Target, an FCD domain-containing protein from Bradyrhizobium: MGRPMRRNFTLPELEQELFNLHEGAVHRMLRCDYERLFGENDAALGRLRNFAKSHDCVANFAEDAILFRRRLQADRTATPTG

Starting minibinder, 87 residues: SILKRSAKELLSIIKNGSQKEVVKNLEKYFTLIESAAISEKKSKKMIKDIRFTKLGIFFLPDLNKEEIAVFIENVDAFLKRVLREIN

Modelled complex:
């Protein structure tokens, strides 16, 4: 009773999720996955920033989660600039 | 308590201030909140949660207005949870 129902999310699985994000879409990574995959120290912040950048995402901190948002190349503001 | 007062003051700034005013105050108040939680011997979980949320302030320069609004909503919800837990 009480056994975890989900397996540990892995770095390759995270990379696949980010690779598959549509422009402007958001992927939510659990905080526990962040802490396991990247760490809990100041160096982990640098790793997170570099990781998000390498996948054309912006990272944001939410309640018990990290939100990765795929950057909008041509449509950042939905302005018809052509 | 200092923790309670600091959390309430930041919530008031979030409710009443511009996004720019809120952002200017985040690091100061989270530093106070973190220090207060430690000195008032709050749970390890609460202190870790404060630290996790505080880390997000470091990422704000990379965010646009809509993304900053999301972060501020998260801070609002977090502080309300903290206040419920210490009541």
């Amino acid at each position: 009773m009480g056994r975890p129902m989900r397996r540990n999310f892995t770095l390759p699985e995270l990379e696949q999720e980010l690779f598959n994000l549509h422009e402007g879409a958001v992927h939510r990574m659990l905080r526990c996955d962040y802490e396991r995959l990247f760490g809990e120290n100041d160096a982990a912040l640098g790793r997170l920033r570099n990781f998000a950048k390498s996948h054309d995402c912006v990272a944001n901190f939410a309640e018990d989660a990290i939100l990765f948002r795929r950057r909008l190349q041509a449509d950042r503001t939905a302005t018809p600039t052509g | 308590s200092i923790l309670k007062r600091s959390a309430k003051e930041l919530l008031s700034i979030i409710k009443n201030g511009s996004q720019k005013e809120v952002v200017k105050n985040l690091e100061k108040y989270f530093t106070l909140i973190e220090s207060a939680a430690i000195s008032e011997k709050k749970s390890k979980k609460m202190i870790k949660d404060i630290r996790f949320t505080k880390l997000g302030i470091f990422f704000l320069p990379d965010l646009n207005k809509e993304e900053i609004a999301v972060f501020i909503e998260n801070v609002d919800a977090f502080l309300k949870r903290v206040l419920r837990e210490i009541n």

The target site combines a hydrophobic patch, including Tyr34, Leu45 and Phe61, with charged residues such as Arg31, Arg49, Glu63 and Arg69. The binder meets it mainly through helices 3 and 4.

All structures and outcomes here are computed rather than measured, so real binding may differ. Each candidate is a mutation of the template, the best design so far.

## Candidate 1

Verdict on G56A?

Prediction: Detrimental. In helix 3, the binder's Gly56 only grazes target Phe61, whereas alanine presses against it. Binder Glu67 also loses its backbone hydrogen bond to target Asn60, suggesting that even a methyl group disturbs the fit.

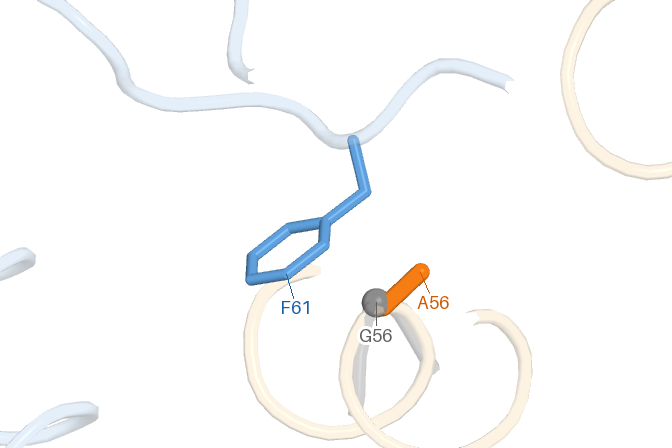
G56A beside target Phe61, with the old side chain gray, the new one orange and the target residue blue. Each close-up shows one of several predicted models, with close polar atoms joined by dashes; the text follows the consensus of the predictions, so the two can differ.

## Candidate 2

With D49E, is the binder expected to become less sticky toward the target?

Prediction: Yes, less sticky. The binder's Asp49 forms a salt bridge with target Arg31, despite lying near target Asp64. Glutamate makes no lasting contact, and backbone hydrogen bonds from binder Lys48 and Glu67 disappear. Length apparently matters as well as charge.

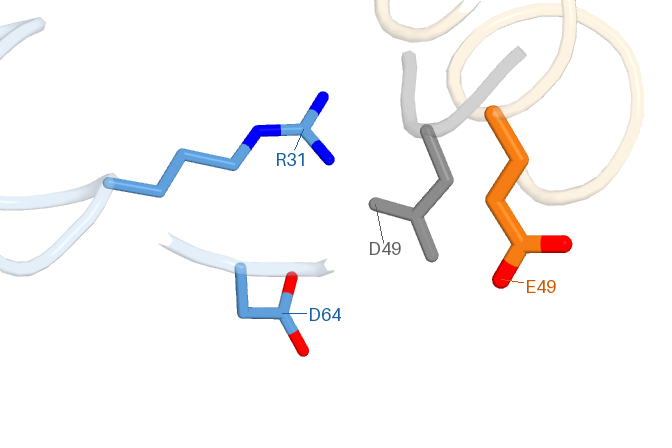
D49E with target Arg31 and Asp64.

## Candidate 3

Is L55I positive, negative or null for predicted affinity?

Prediction: Negative, most likely. Both leucine and isoleucine rest against target Leu45 and Phe61, so the contacts do not explain the loss. Branching close to the backbone may suit this part of helix 3 poorly.

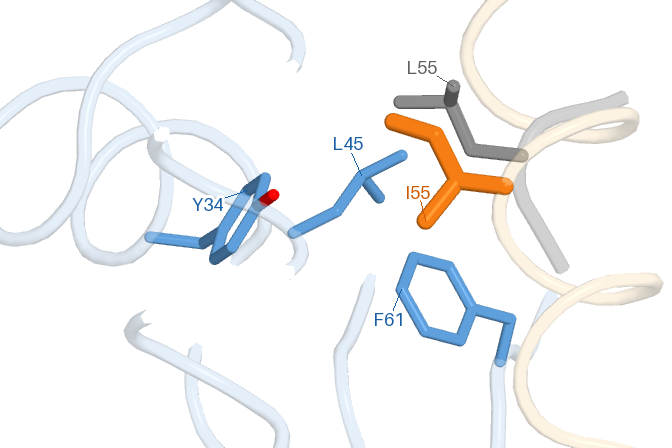
L55I with target Tyr34, Leu45 and Phe61.

## Candidate 4

Does G56Y hurt or help modelled binding?

Prediction: It hurts greatly. Glycine brushes target Phe61, but with tyrosine the binder cannot be placed reliably, leaving no new contacts to compare. Together with the alanine result, this suggests there is little room for a side chain.

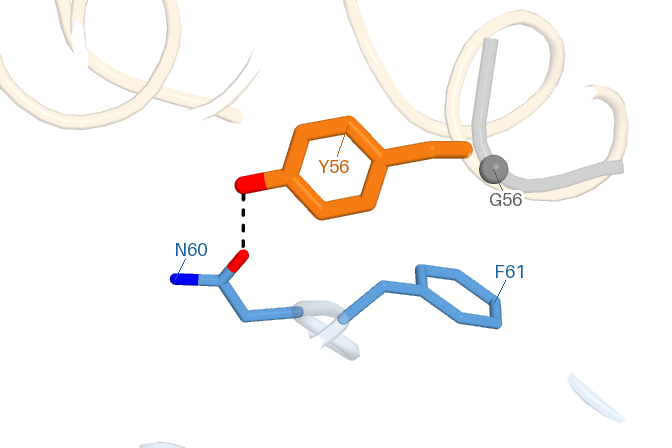
G56Y with target Asn60 and Phe61.

## Candidate 5

How would E67P change the binder's predicted engagement with the target?

Prediction: It weakens engagement. In helix 4, the binder's Glu67 lies against target Arg69 and forms a salt bridge with it. Proline gives up both contacts, keeping only the backbone hydrogen bond to target Asn60. Lost packing or proline's rigidity could be responsible.

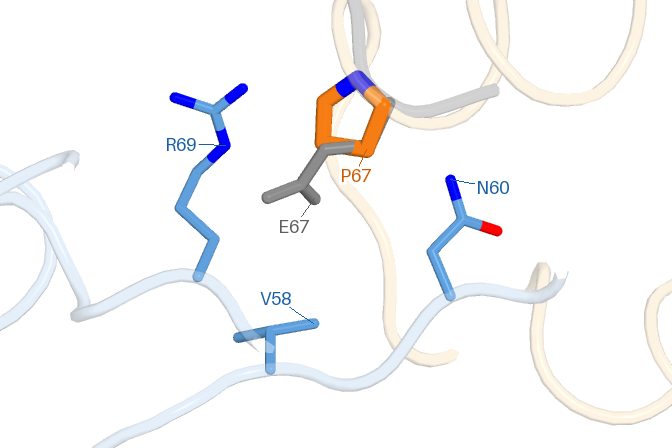
E67P with target Val58, Asn60 and Arg69.

## Candidate 6

Would swapping the template for the E67Q variant improve the design?

Prediction: No, it is a lateral change. Glutamine loses the salt bridge but still lies against target Arg69 and keeps the backbone hydrogen bond to target Asn60. Glutamate's charge therefore seems to add little here. The template stays.

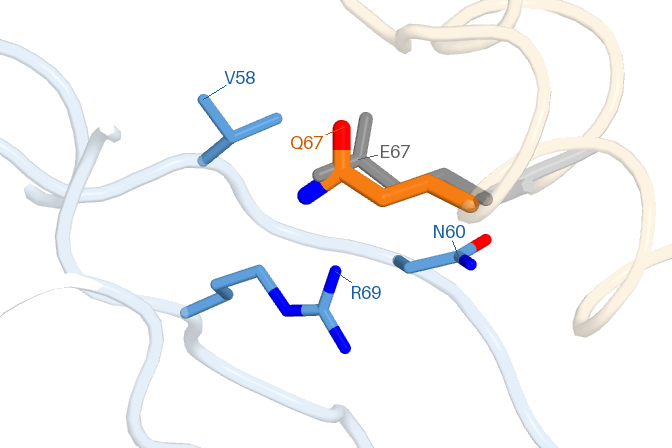
E67Q with target Val58, Asn60 and Arg69.

## Candidate 7

What is the verdict on F58I?

Prediction: Detrimental. The binder's Phe58 leans on target Leu45. Isoleucine loses that contact and gains a backbone hydrogen bond to target Arg49, which apparently cannot make up for the ring's hydrophobic coverage.

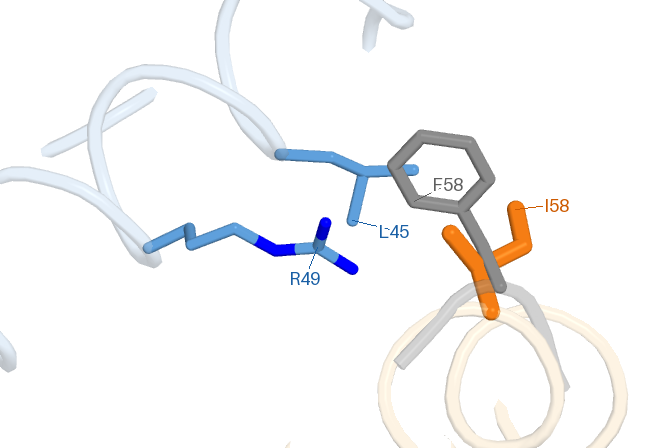
F58I with target Leu45 and Arg49.

## Candidate 8

Is N74M expected to make the binder less sticky?

Prediction: No, about equally sticky. Like the binder's Asn74, methionine touches target Ala62 and Glu63, but it drops the hydrogen bond to the latter's backbone. The bond from binder Glu67 to target Asn60 also goes. Nonpolar contact may compensate, and the template is unchanged.

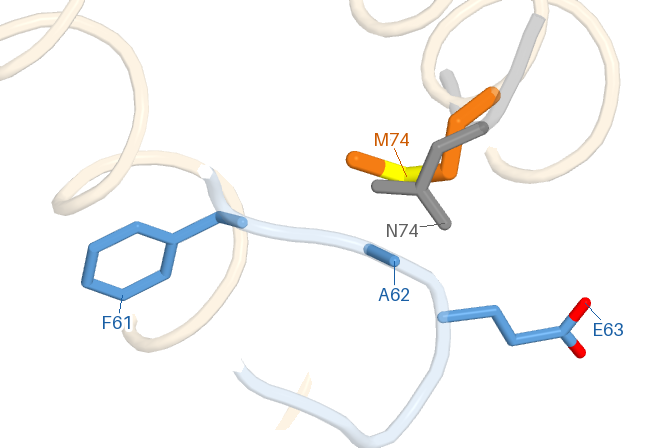
N74M with target Phe61, Ala62 and Glu63.

## Candidate 9

Does T53M rate as positive, negative or null for computed affinity?

Prediction: Positive, most likely. In helix 3, the binder's Thr53 has no consistent partner, while the longer methionine reaches target Ala62 and Glu63. Binder Phe52 and Phe78 also settle against that glutamate, so broader packing probably explains the gain. T53M joins the template.

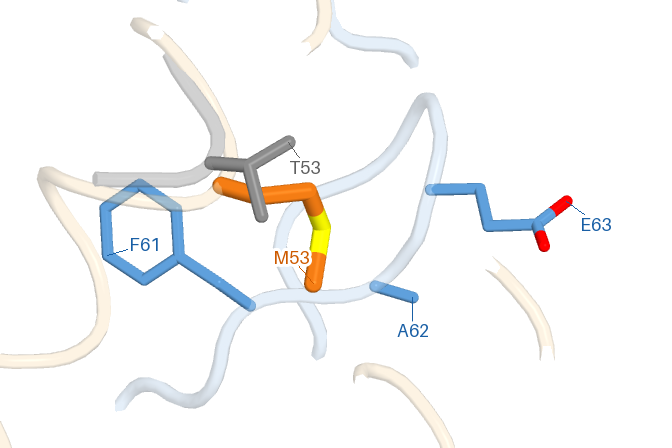
T53M with target Phe61, Ala62 and Glu63.

## Candidate 10

Does F71L help or hurt predicted binding?

Prediction: Neither. The binder's Phe71 rests on target Phe61, whereas leucine only skims target Asn60 and Phe61. Changes elsewhere may balance out: for example, binder Glu67 gains a salt bridge with target Arg71 while binder Leu63 leaves target Val58. The template keeps phenylalanine.

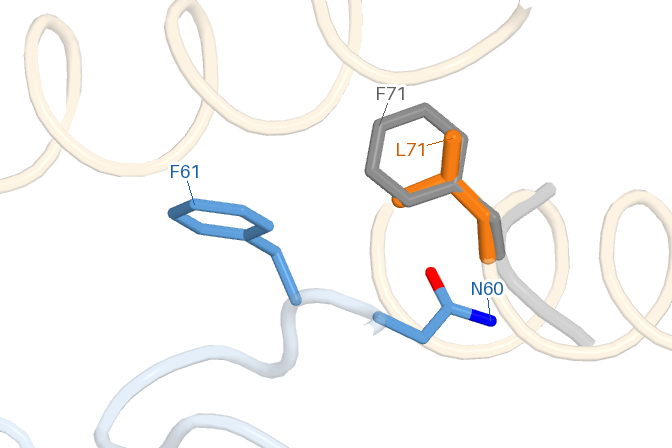
F71L with target Asn60 and Phe61.

## Candidate 11

What does D62R do to modelled engagement?

Prediction: It weakens engagement sharply. The binder's Asp62 forms a salt bridge with target Arg49, but arginine merely brushes target Val58 and Arg69. Hydrogen bonds from binder Phe58 and Asn64 vanish too. A positive charge is probably unwelcome among these target arginines.

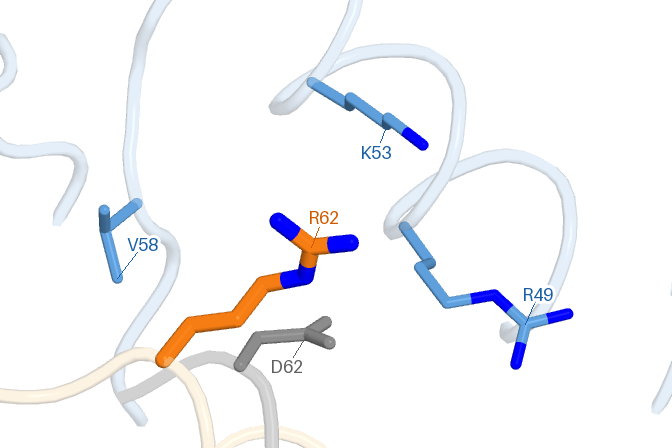
D62R with target Arg49, Lys53 and Val58.

## Candidate 12

Would the E67D variant improve on the template?

Prediction: Yes, an improvement. In the current template, binder Glu67 sits near the like-charged target Asp75 and no longer pairs with target Arg69. Aspartate restores packing and a salt bridge with that arginine while keeping the backbone hydrogen bond to target Asn60. Binder Arg81 also gains contact with target Glu63. The shorter side chain seems to place its charge better, and E67D is carried forward.

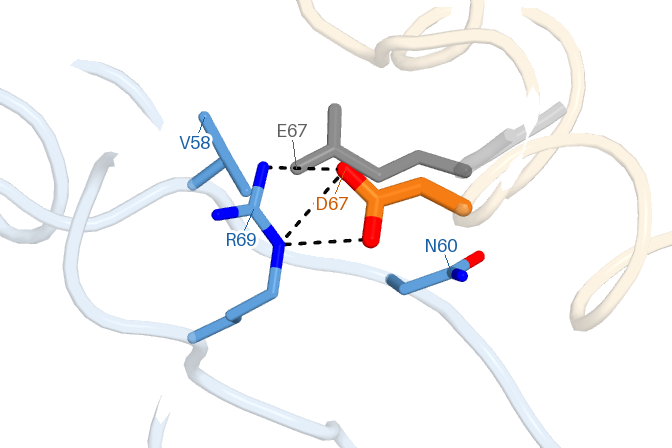
E67D with target Val58, Asn60 and Arg69.

## Candidate 13

Verdict on R81Y?

Prediction: Neutral. The binder's Arg81 lies against target Glu63 in a salt bridge, while tyrosine hardly reaches it. The ion pair may contribute little, perhaps because water competes for both charges. Arginine stays in the template.

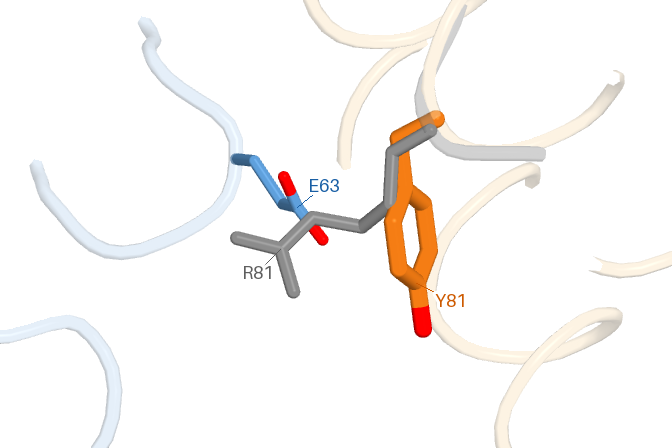
R81Y with target Glu63.

## Candidate 14

With L55G, is the binder predicted to become less sticky?

Prediction: No, it becomes stickier. Glycine gives up most of leucine's contact with target Leu45 and Phe61, and binder Phe52 leaves target Glu63. However, binder Phe58 now nestles against target Leu45 and Arg49, replacing its backbone hydrogen bond to the latter. Removing bulk, which isoleucine retains, may let this ring sit better. L55G enters the template.

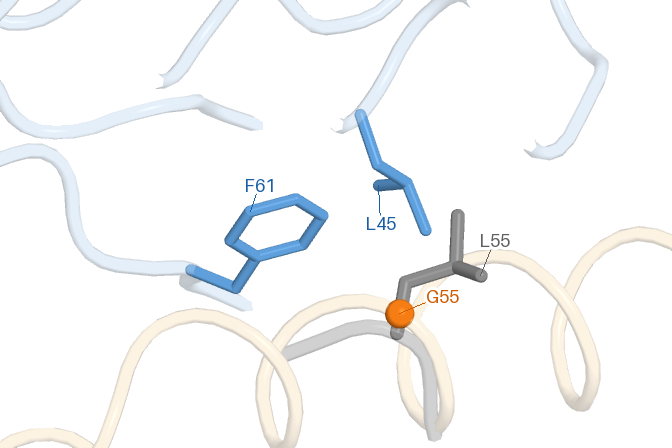
L55G with target Leu45 and Phe61.

## Candidate 15

Is N74W positive, negative or null for expected affinity?

Prediction: Null, most likely. Binder Asn74 now hydrogen-bonds to the backbone of target Phe61 and touches target Ala62. Tryptophan loses the bond and lies against target Ala62 and Glu63. As with methionine, the trade appears even, and asparagine is retained.

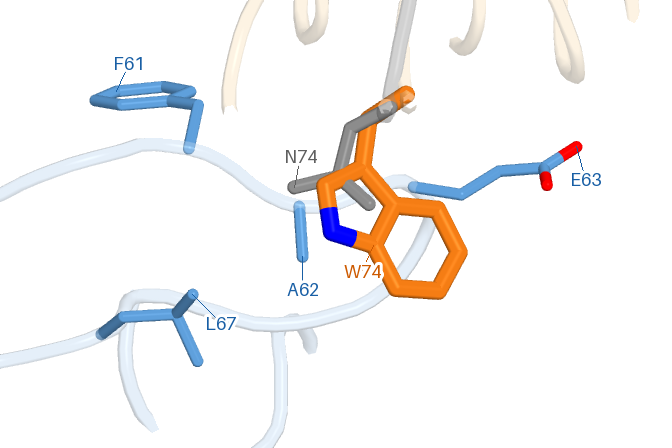
N74W with target Phe61, Ala62, Glu63 and Leu67.

## Candidate 16

Would replacing the template with the N64D variant be an improvement?

Prediction: No, it is a lateral change. The binder's loop residue Asn64 only grazes target Arg69, Leu72 and Asp75, and aspartate holds no stable contact. There seems to be little to lose here, and the template stands.

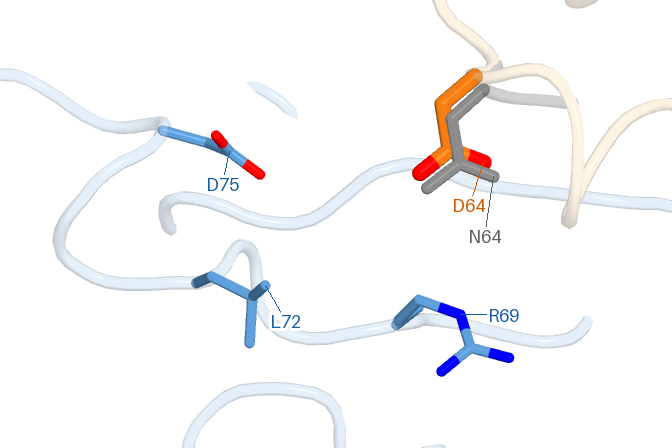
N64D with target Arg69, Leu72 and Asp75.

## What the predictions favor

The best design carries T53M, L55G and E67D. It is predicted to be far better than the start, with a confidently modelled interface.

Its sequence: SILKRSAKELLSIIKNGSQKEVVKNLEKYFTLIESAAISEKKSKKMIKDIRFMKGGIFFLPDLNKEDIAVFIENVDAFLKRVLREIN

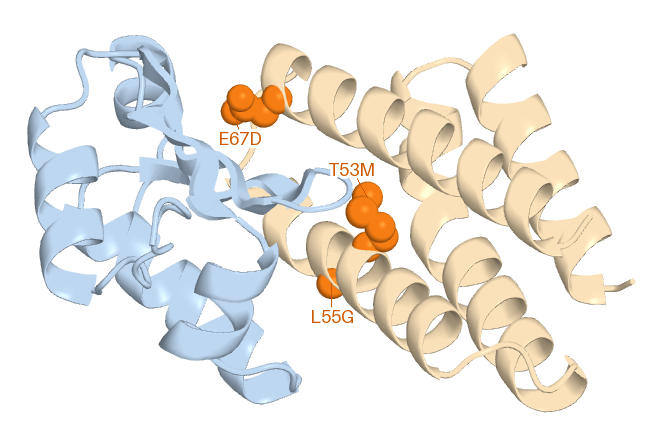
The whole final complex, with the target pale blue, the binder pale orange and side chains that differ from the start as orange spheres.

The predictions favor an aromatic face on helix 3, with binder Phe52, Phe58 and Phe59 covering the patch around target Tyr34, Leu45 and Phe61, although only Phe58 is tested directly. Glycines at binder positions 55 and 56 appear to leave room for that fit, and methionine at 53 extends it to target Ala62 and Glu63.

Around this core they favor short acidic side chains: binder Asp49, Asp62 and Asp67 pair with target Arg31, Arg49 and Arg69, respectively. Binder positions 64, 71, 74 and 81 tolerate the replacements tried. The predictions argue against giving the binder added bulk at 56, isoleucine at 55 or 58, a longer acid at 49, proline at 67 or a positive charge at 62.